The starting design was a nanobody of 117 residues, modelled with its three CDR loops and part of its framework lying against the bacterial UPF0235 protein EPN42_14105.

Target sequence: MCTSACSRTPPSAPESRSERLLRVHVRPGARAECVSVTDDGGLLVATRARAVDGRANEAVRRLVAQAAGVPLREVLLVHGERSRTKLLQIANLTPQEALANVERNSR

Starting nanobody: QVQLVESGGGLVQPGGSLRLSCAASRSVSNIDLMGWYRQAPGKERESVASHLRSGRTVYADSVKGRFTISRDNAKNTVYLQMNSLKPEDTAVYYCTTYARGQSSLSWGQGTQVTVSS

Predicted complex (target, then binder):
């Protein structure tokens, strides 16, 4: 499912001090939707949703929820509503657990 | 119940090195992540390094280039090689695992690392 569009290294994100915040780099307007783990300990989310129409945030939350295997309501956008670099909180998972879940579910 | 046993902590001078190891108390074939957290006095616990089942490694920015995580899948053992140690690395280091069927990380009891003259 997730292909070369998700393999690129995202730009550096601001340092996060919270153990509960998951860094997400968003690639809007992608031909295929996917979620992958990045080398800097976050997620790369490719979505068909375009950045200009404001629907990317909902798509990112949905894709992350699906990839991590959690209900959508548990995925909260904490920072970066208008940015391609977002910080999310998943109510019942640490970022590390979310990364592990994403990798497990993609295989 | 998976139990985690850390070793390798201690007192070291700035610029020195330590190698931490952590073994699961029993073999678990479906460990999706092994890693290390640390907590310094008065600070929040933070992720230091993680080794995912895929082989991907993830490091906190503060330790990149100085720390190396590695994993021996046959022994369900994870190692943290800590080089160029700084006083700011002083903390209790906790081994963690996340296996299929777990609802959350499993934690070791911690091992003290002190970097001081």

Numbering runs sequentially along each chain, without an antibody scheme. All structures and effects here come from structure prediction, and real binding may differ.

Most of the interface followed the target helix from Q96 to R104. The nanobody's L33, L52 and Y98 rested along it, while its Y37 and S47 hydrogen-bonded to target Q96, and its D32 formed a salt bridge with target R104. CDR2 also reached a neighbouring patch of strand and loop, target V37 to G41. Each candidate was compared with the best design so far, which we will call the template.

Candidate 1, S50L in CDR2, ranked lower than the template. The serine had only grazed target Q96, and with leucine the model could not place the nanobody reliably. A bulky hydrophobic side chain may have been hard to accommodate beside that polar glutamine.

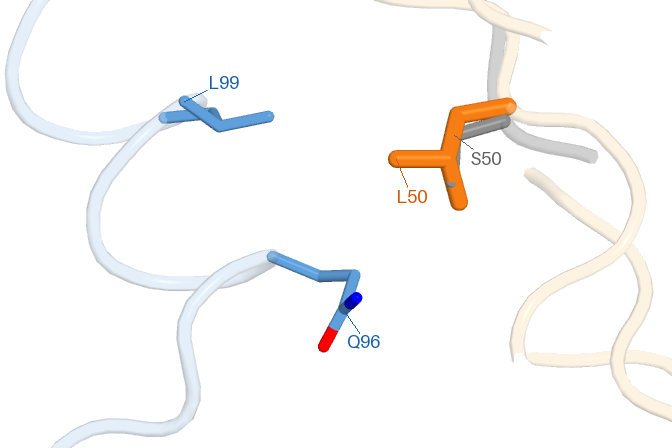
S50L near target Q96 and L99, with the old side chain gray, the new one orange and target residues blue. Throughout, dashed lines are the polar contacts of just the one model drawn; a bond that most other predictions lack is treated as absent in the text.

Candidate 2 combined Y98K and L105M in CDR3 and was a poorer predicted binder. Y98 had lain against target E97, A100 and N101, hydrogen-bonding to N101, while L105 had met E97 with side chain and backbone. The new pose was uncertain. Losing the aromatic ring was a plausible cause, but the two changes could not be separated.

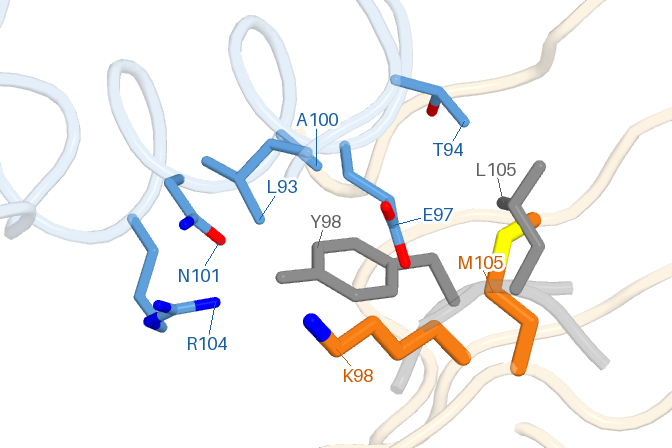
Y98K and L105M near target E97, A100 and N101.

With Y98D alone, candidate 3 had lower predicted affinity. No dependable pose emerged. Aspartate is too short to cover the helix as tyrosine had, and it would probably bring negative charge near target E97.

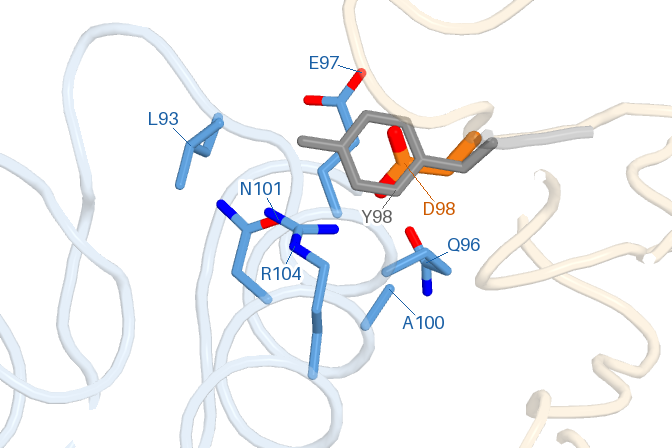
Y98D laid onto the template's pose, near target E97, A100 and N101.

L52P, the CDR2 change in candidate 4, was predicted to be deleterious. Leucine had rested against target L99 and E103, and the proline version had no well-defined placement. Proline offers less hydrophobic reach and restricts the backbone, and either could have mattered.

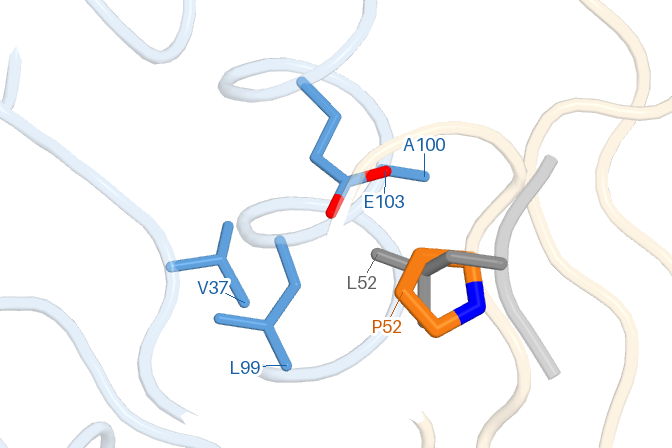
L52P laid onto the template's pose, near target L99, A100 and E103.

Candidate 5 paired L33A in CDR1 with V58L in CDR2 and ranked lower. L33 had covered target Q96 and A100, and V58 had touched target G41. Alanine would remove much of that cover on the helix, though with an uncertain pose and two changes, this remained a guess.

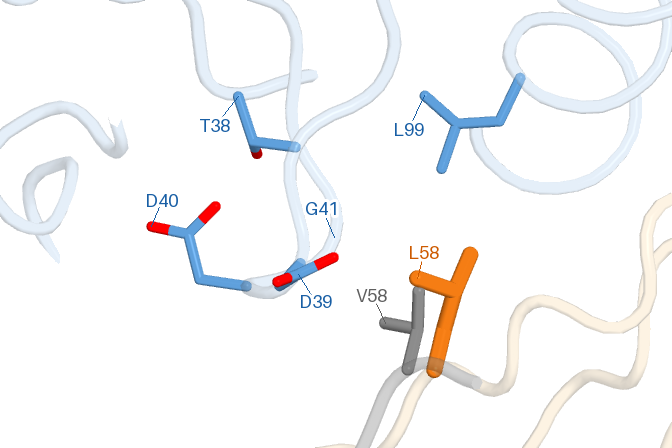
V58L near target D39, D40, G41 and L99.

Candidate 6, R56L in CDR2, was expected to be a weaker binder. The arginine had lain against target V37, hydrogen-bonded to its backbone, and formed salt bridges with target D39 and E103. Leucine can make none of those polar bonds, which may explain why the model found no convincing pose.

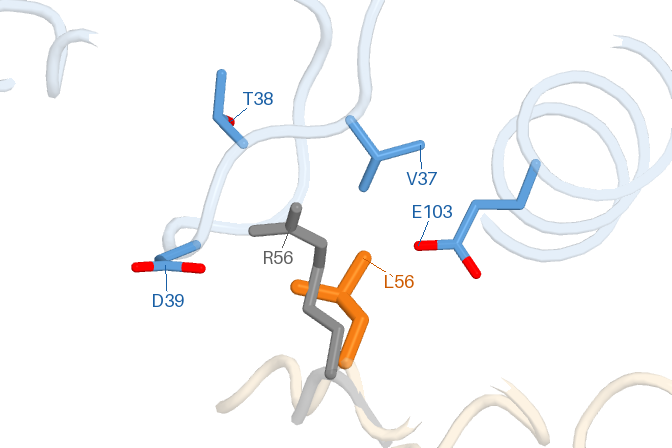
R56L laid onto the template's pose, near target V37, D39 and E103.

Y98S gave candidate 7 a lower predicted affinity. Serine retained a hydroxyl but lacked the ring that had spanned target E97, A100 and N101, and the placement was again unreliable. Since serine is uncharged, the trouble with aspartate was probably more than charge alone.

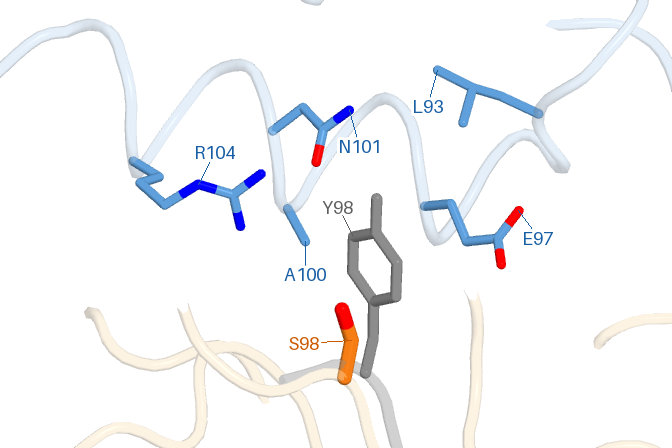
Y98S near target E97, A100 and N101.

Candidate 8 carried R56K and ranked higher. Lysine kept the contact with target V37 and the salt bridge to D39, while giving up the backbone hydrogen bond and the bridge to E103. The pose shifted, with the nanobody's L52 gaining target A100 and its Y37 losing its packing against target Q96. Set beside leucine, this suggested that positive charge suited the acidic patch, although the contacts did not explain why lysine beat arginine. R56K entered the template.

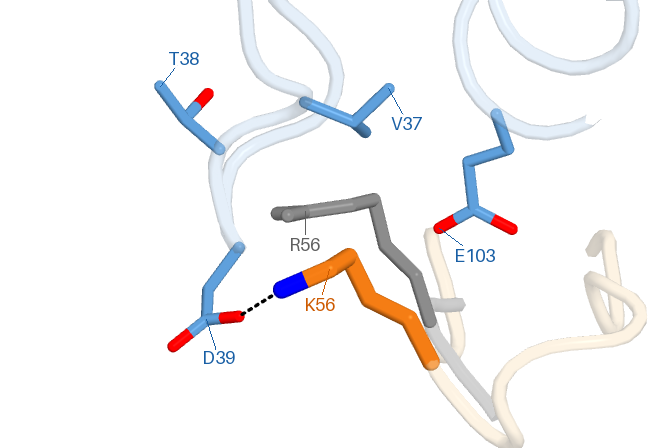
R56K near target V37, D39 and E103.

In candidate 9, S50T and the CDR3 change R100G were together predicted to be beneficial. Threonine settled against target Q96, which serine had only brushed. R100 had pressed its positive charge close to target R104, whereas glycine hardly reached it. In the shifted pose, the nanobody's L52 touched target L99, but its R53 came near R104. A modest gain in packing and relief of repulsion at position 100 were both plausible explanations. Both changes were carried forward.

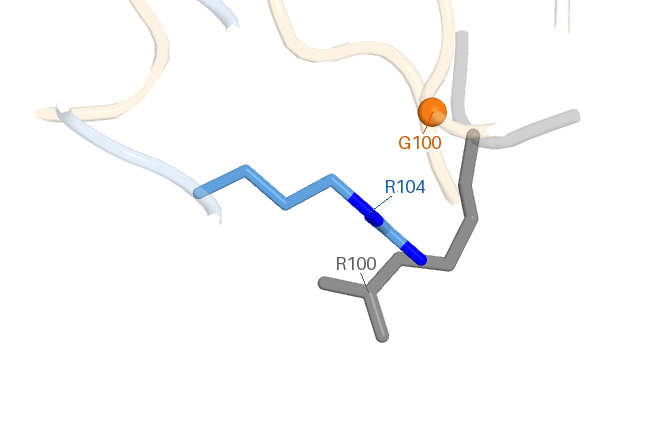
R100G beside target R104.

Candidate 10, G100L, was a much poorer predicted binder. Like glycine, leucine made only glancing contact with target R104. The pose moved, and the nanobody's R53 actually left the like charge of R104, so the contacts did not account for the drop. Perhaps the loop depended on glycine's small size or flexibility.

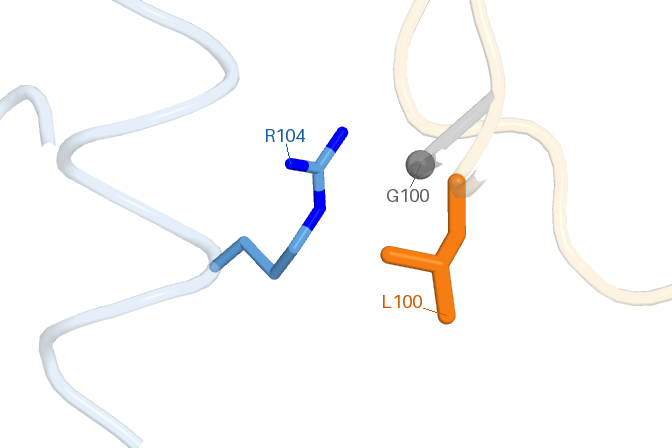
G100L beside target R104, with the template laid onto the new pose.

D32Y in CDR1 and L52R in CDR2 made up candidate 11, which ranked far lower. It gave up the aspartate's salt bridge to target R104 and put a charge where leucine had covered target L99, A100 and E103. Either could explain the lack of a trustworthy pose.

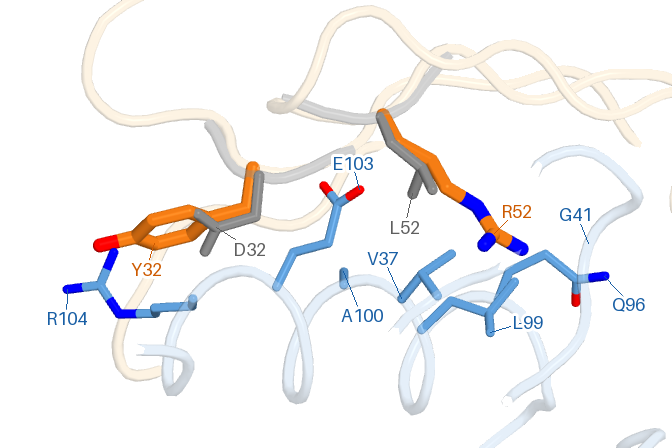
D32Y and L52R laid onto the template's pose, near target L99, A100, E103 and R104.

Candidate 12 tried D32E and L52M, and its predicted affinity was much lower. These changes preserved the negative charge facing target R104 and the hydrophobic character facing L99 and A100, yet the pose was uncertain. Length or shape therefore seemed to matter at one or both positions.

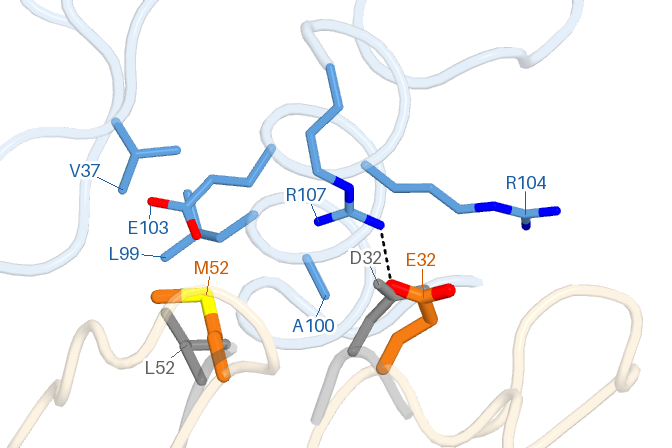
D32E and L52M near target L99, A100, E103 and R104.

With L105S in CDR3, candidate 13 was expected to be a stronger binder. Leucine had leaned against target E97 and bonded to it through the backbone, whereas serine hydrogen-bonded to it without that packing. A small hydroxyl side chain plausibly suited the carboxylate better. Elsewhere, the nanobody's G100 gained a backbone hydrogen bond to target R104, its R53 moved away from that residue, and its S47 lost the bond to target Q96. L105S joined the template.

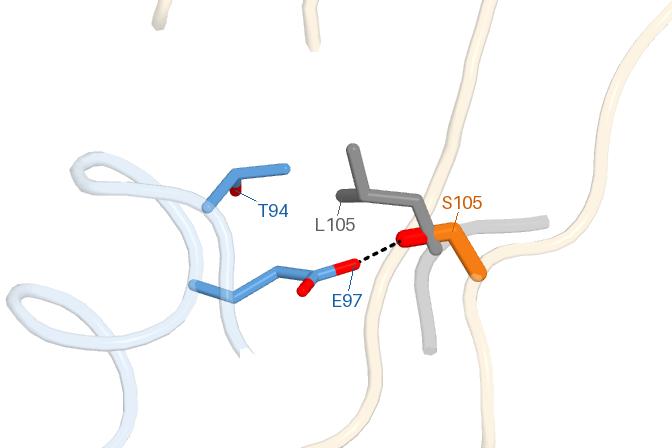
L105S near target T94 and E97.

Candidate 14, with D32I and the CDR2 change R53D, was predicted to be strongly deleterious. Isoleucine touched target A100 and R104 but could form no salt bridge. R53 had skimmed target E103, and aspartate found no lasting partner. The nanobody's framework gained hydrogen bonds to target S16 and E19, while its K56, Y98 and G100 lost contacts with target D39, A100 and R104, respectively. The missing salt bridge was a likely contributor, though it was not tested alone.

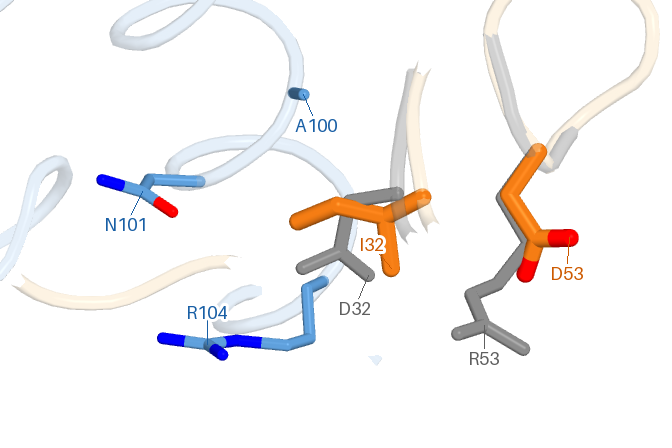
D32I and R53D near target A100, N101 and R104, with the template laid onto the new pose.

Candidate 15 put two tryptophans into CDR1, N30W and D32W, and ranked much lower. N30 had just reached target R104, and its replacement held no consistent contact. W32 lay against target E103 and R104 in a shifted pose. Here too, added bulk apparently failed to make up for the lost charge pair.

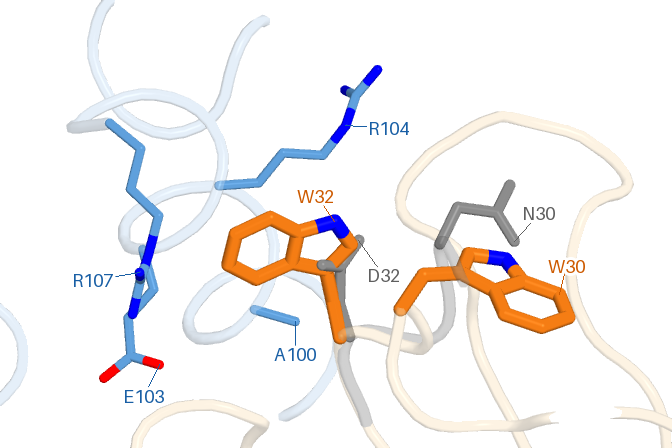
N30W and D32W near target E103, R104 and R107.

S104P in CDR3, candidate 16, was predicted to be neutral. Neither serine nor proline engaged the target steadily. The backbone hydrogen bond from the nanobody's G100 to target R104 disappeared, suggesting that it counted for little. The template kept its serine.

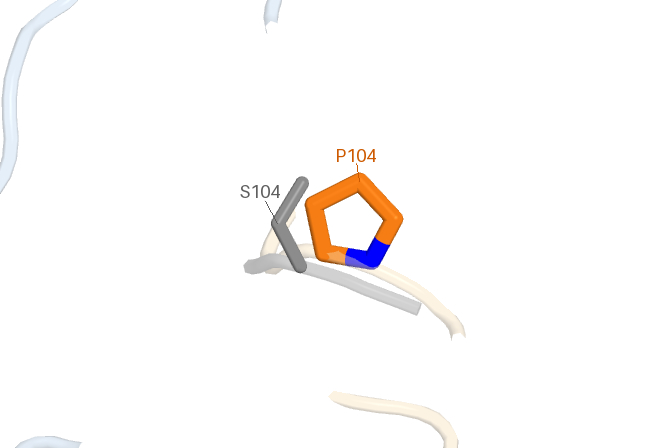
S104P with the template laid onto the new pose, and no target residue close enough to draw.

For candidate 17, K56H with Y98N, predicted affinity was far lower. Lysine had stretched along target V37, T38 and D39, and tyrosine along target E97, A100 and N101. The model could not settle on a placement. Histidine is shorter than lysine and mostly uncharged, and asparagine lacks the ring, so both patches may have suffered.

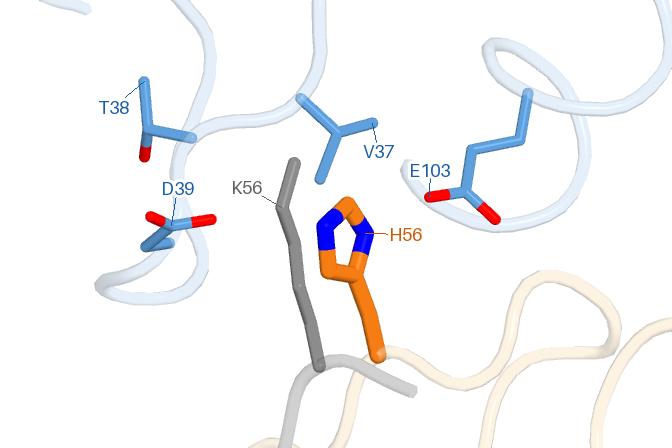
K56H near target V37, T38, D39 and E103.

Candidate 18 combined T57N and V58F in CDR2 and was a better predicted binder. Position 57 lost its faint contact with target D39. Where valine had reached only target G41, phenylalanine spread across D39, D40, G41 and L99, linking that loop to the helix. The pose shifted, the nanobody's K56 stopped packing against D39, and its R53 returned to the vicinity of target R104. The ring's broader coverage was the likelier source of the gain, although neither change was isolated. Both went into the template.

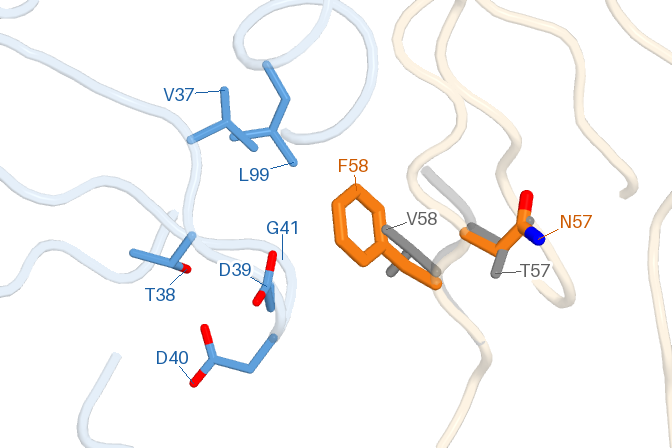
T57N and V58F near target D39, D40, G41 and L99, with the template laid onto the new pose.

With F58Y and S105L, candidate 19 was expected to be a much weaker binder. Tyrosine kept the ring's contacts, added target V37 and hydrogen-bonded to the backbone of target T38, while the nanobody's L52 regained target L99. Leucine at 105 restored its old packing and backbone bond with target E97. More contacts thus did not mean a higher rank. Undoing L105S probably contributed, and burying the new hydroxyl may also have had a cost.

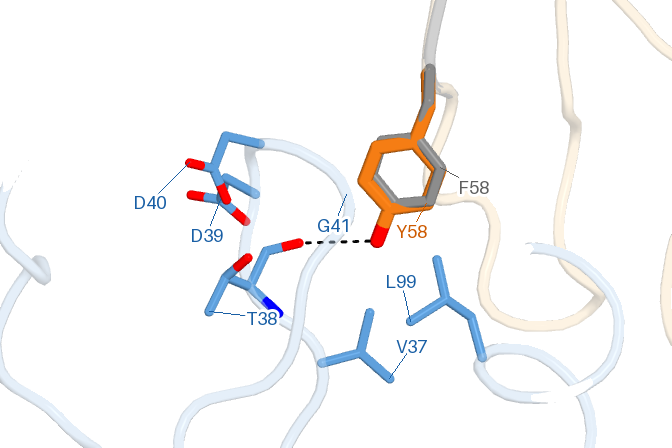
F58Y near target V37, T38, D39, D40, G41 and L99.

The best design overall was candidate 18, carrying S50T, R56K, T57N, V58F, R100G and L105S. It ranked far higher than the start, and its interface was predicted with confidence, despite like charges remaining between its R53 and target R104 and R107, and between its E46 and target E19.

Final nanobody: QVQLVESGGGLVQPGGSLRLSCAASRSVSNIDLMGWYRQAPGKERESVATHLRSGKNFYADSVKGRFTISRDNAKNTVYLQMNSLKPEDTAVYYCTTYAGGQSSSSWGQGTQVTVSS

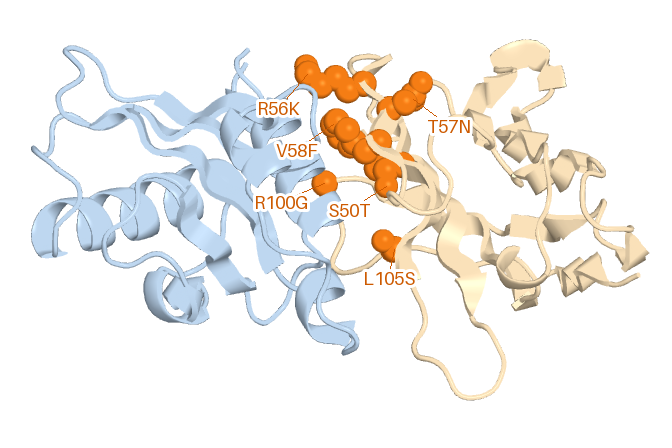
The final complex, with the target pale blue, the nanobody pale orange and side chains that differ from the start as orange spheres.

So what did this target want from a binder? Along its helix, the predictions favored the nanobody's tyrosine at 98 over target E97, A100 and N101, and its leucines at 33 and 52 on either side of target A100. They favored aspartate at binder position 32, paired with target R104, and a small hydrogen-bonding serine at 105 beside target E97. At binder position 56 they preferred lysine, which lay against target V37 and, in the final pose, paired with target E103. Phenylalanine at 58, threonine at 50 and glycine at 100 also belonged to the preferred set. The support for these three, and for the residues at 32 and 33, came wholly or partly from paired changes.

The predictions argued against shrinking the binder's Y98, putting proline at 52, removing the positive charge at 56, or placing leucine at 50, 100 or 105. Every candidate that replaced D32 also ranked far lower. Added bulk was favored only where it appeared to have a surface to cover, as phenylalanine did between the target's D39 to G41 loop and L99.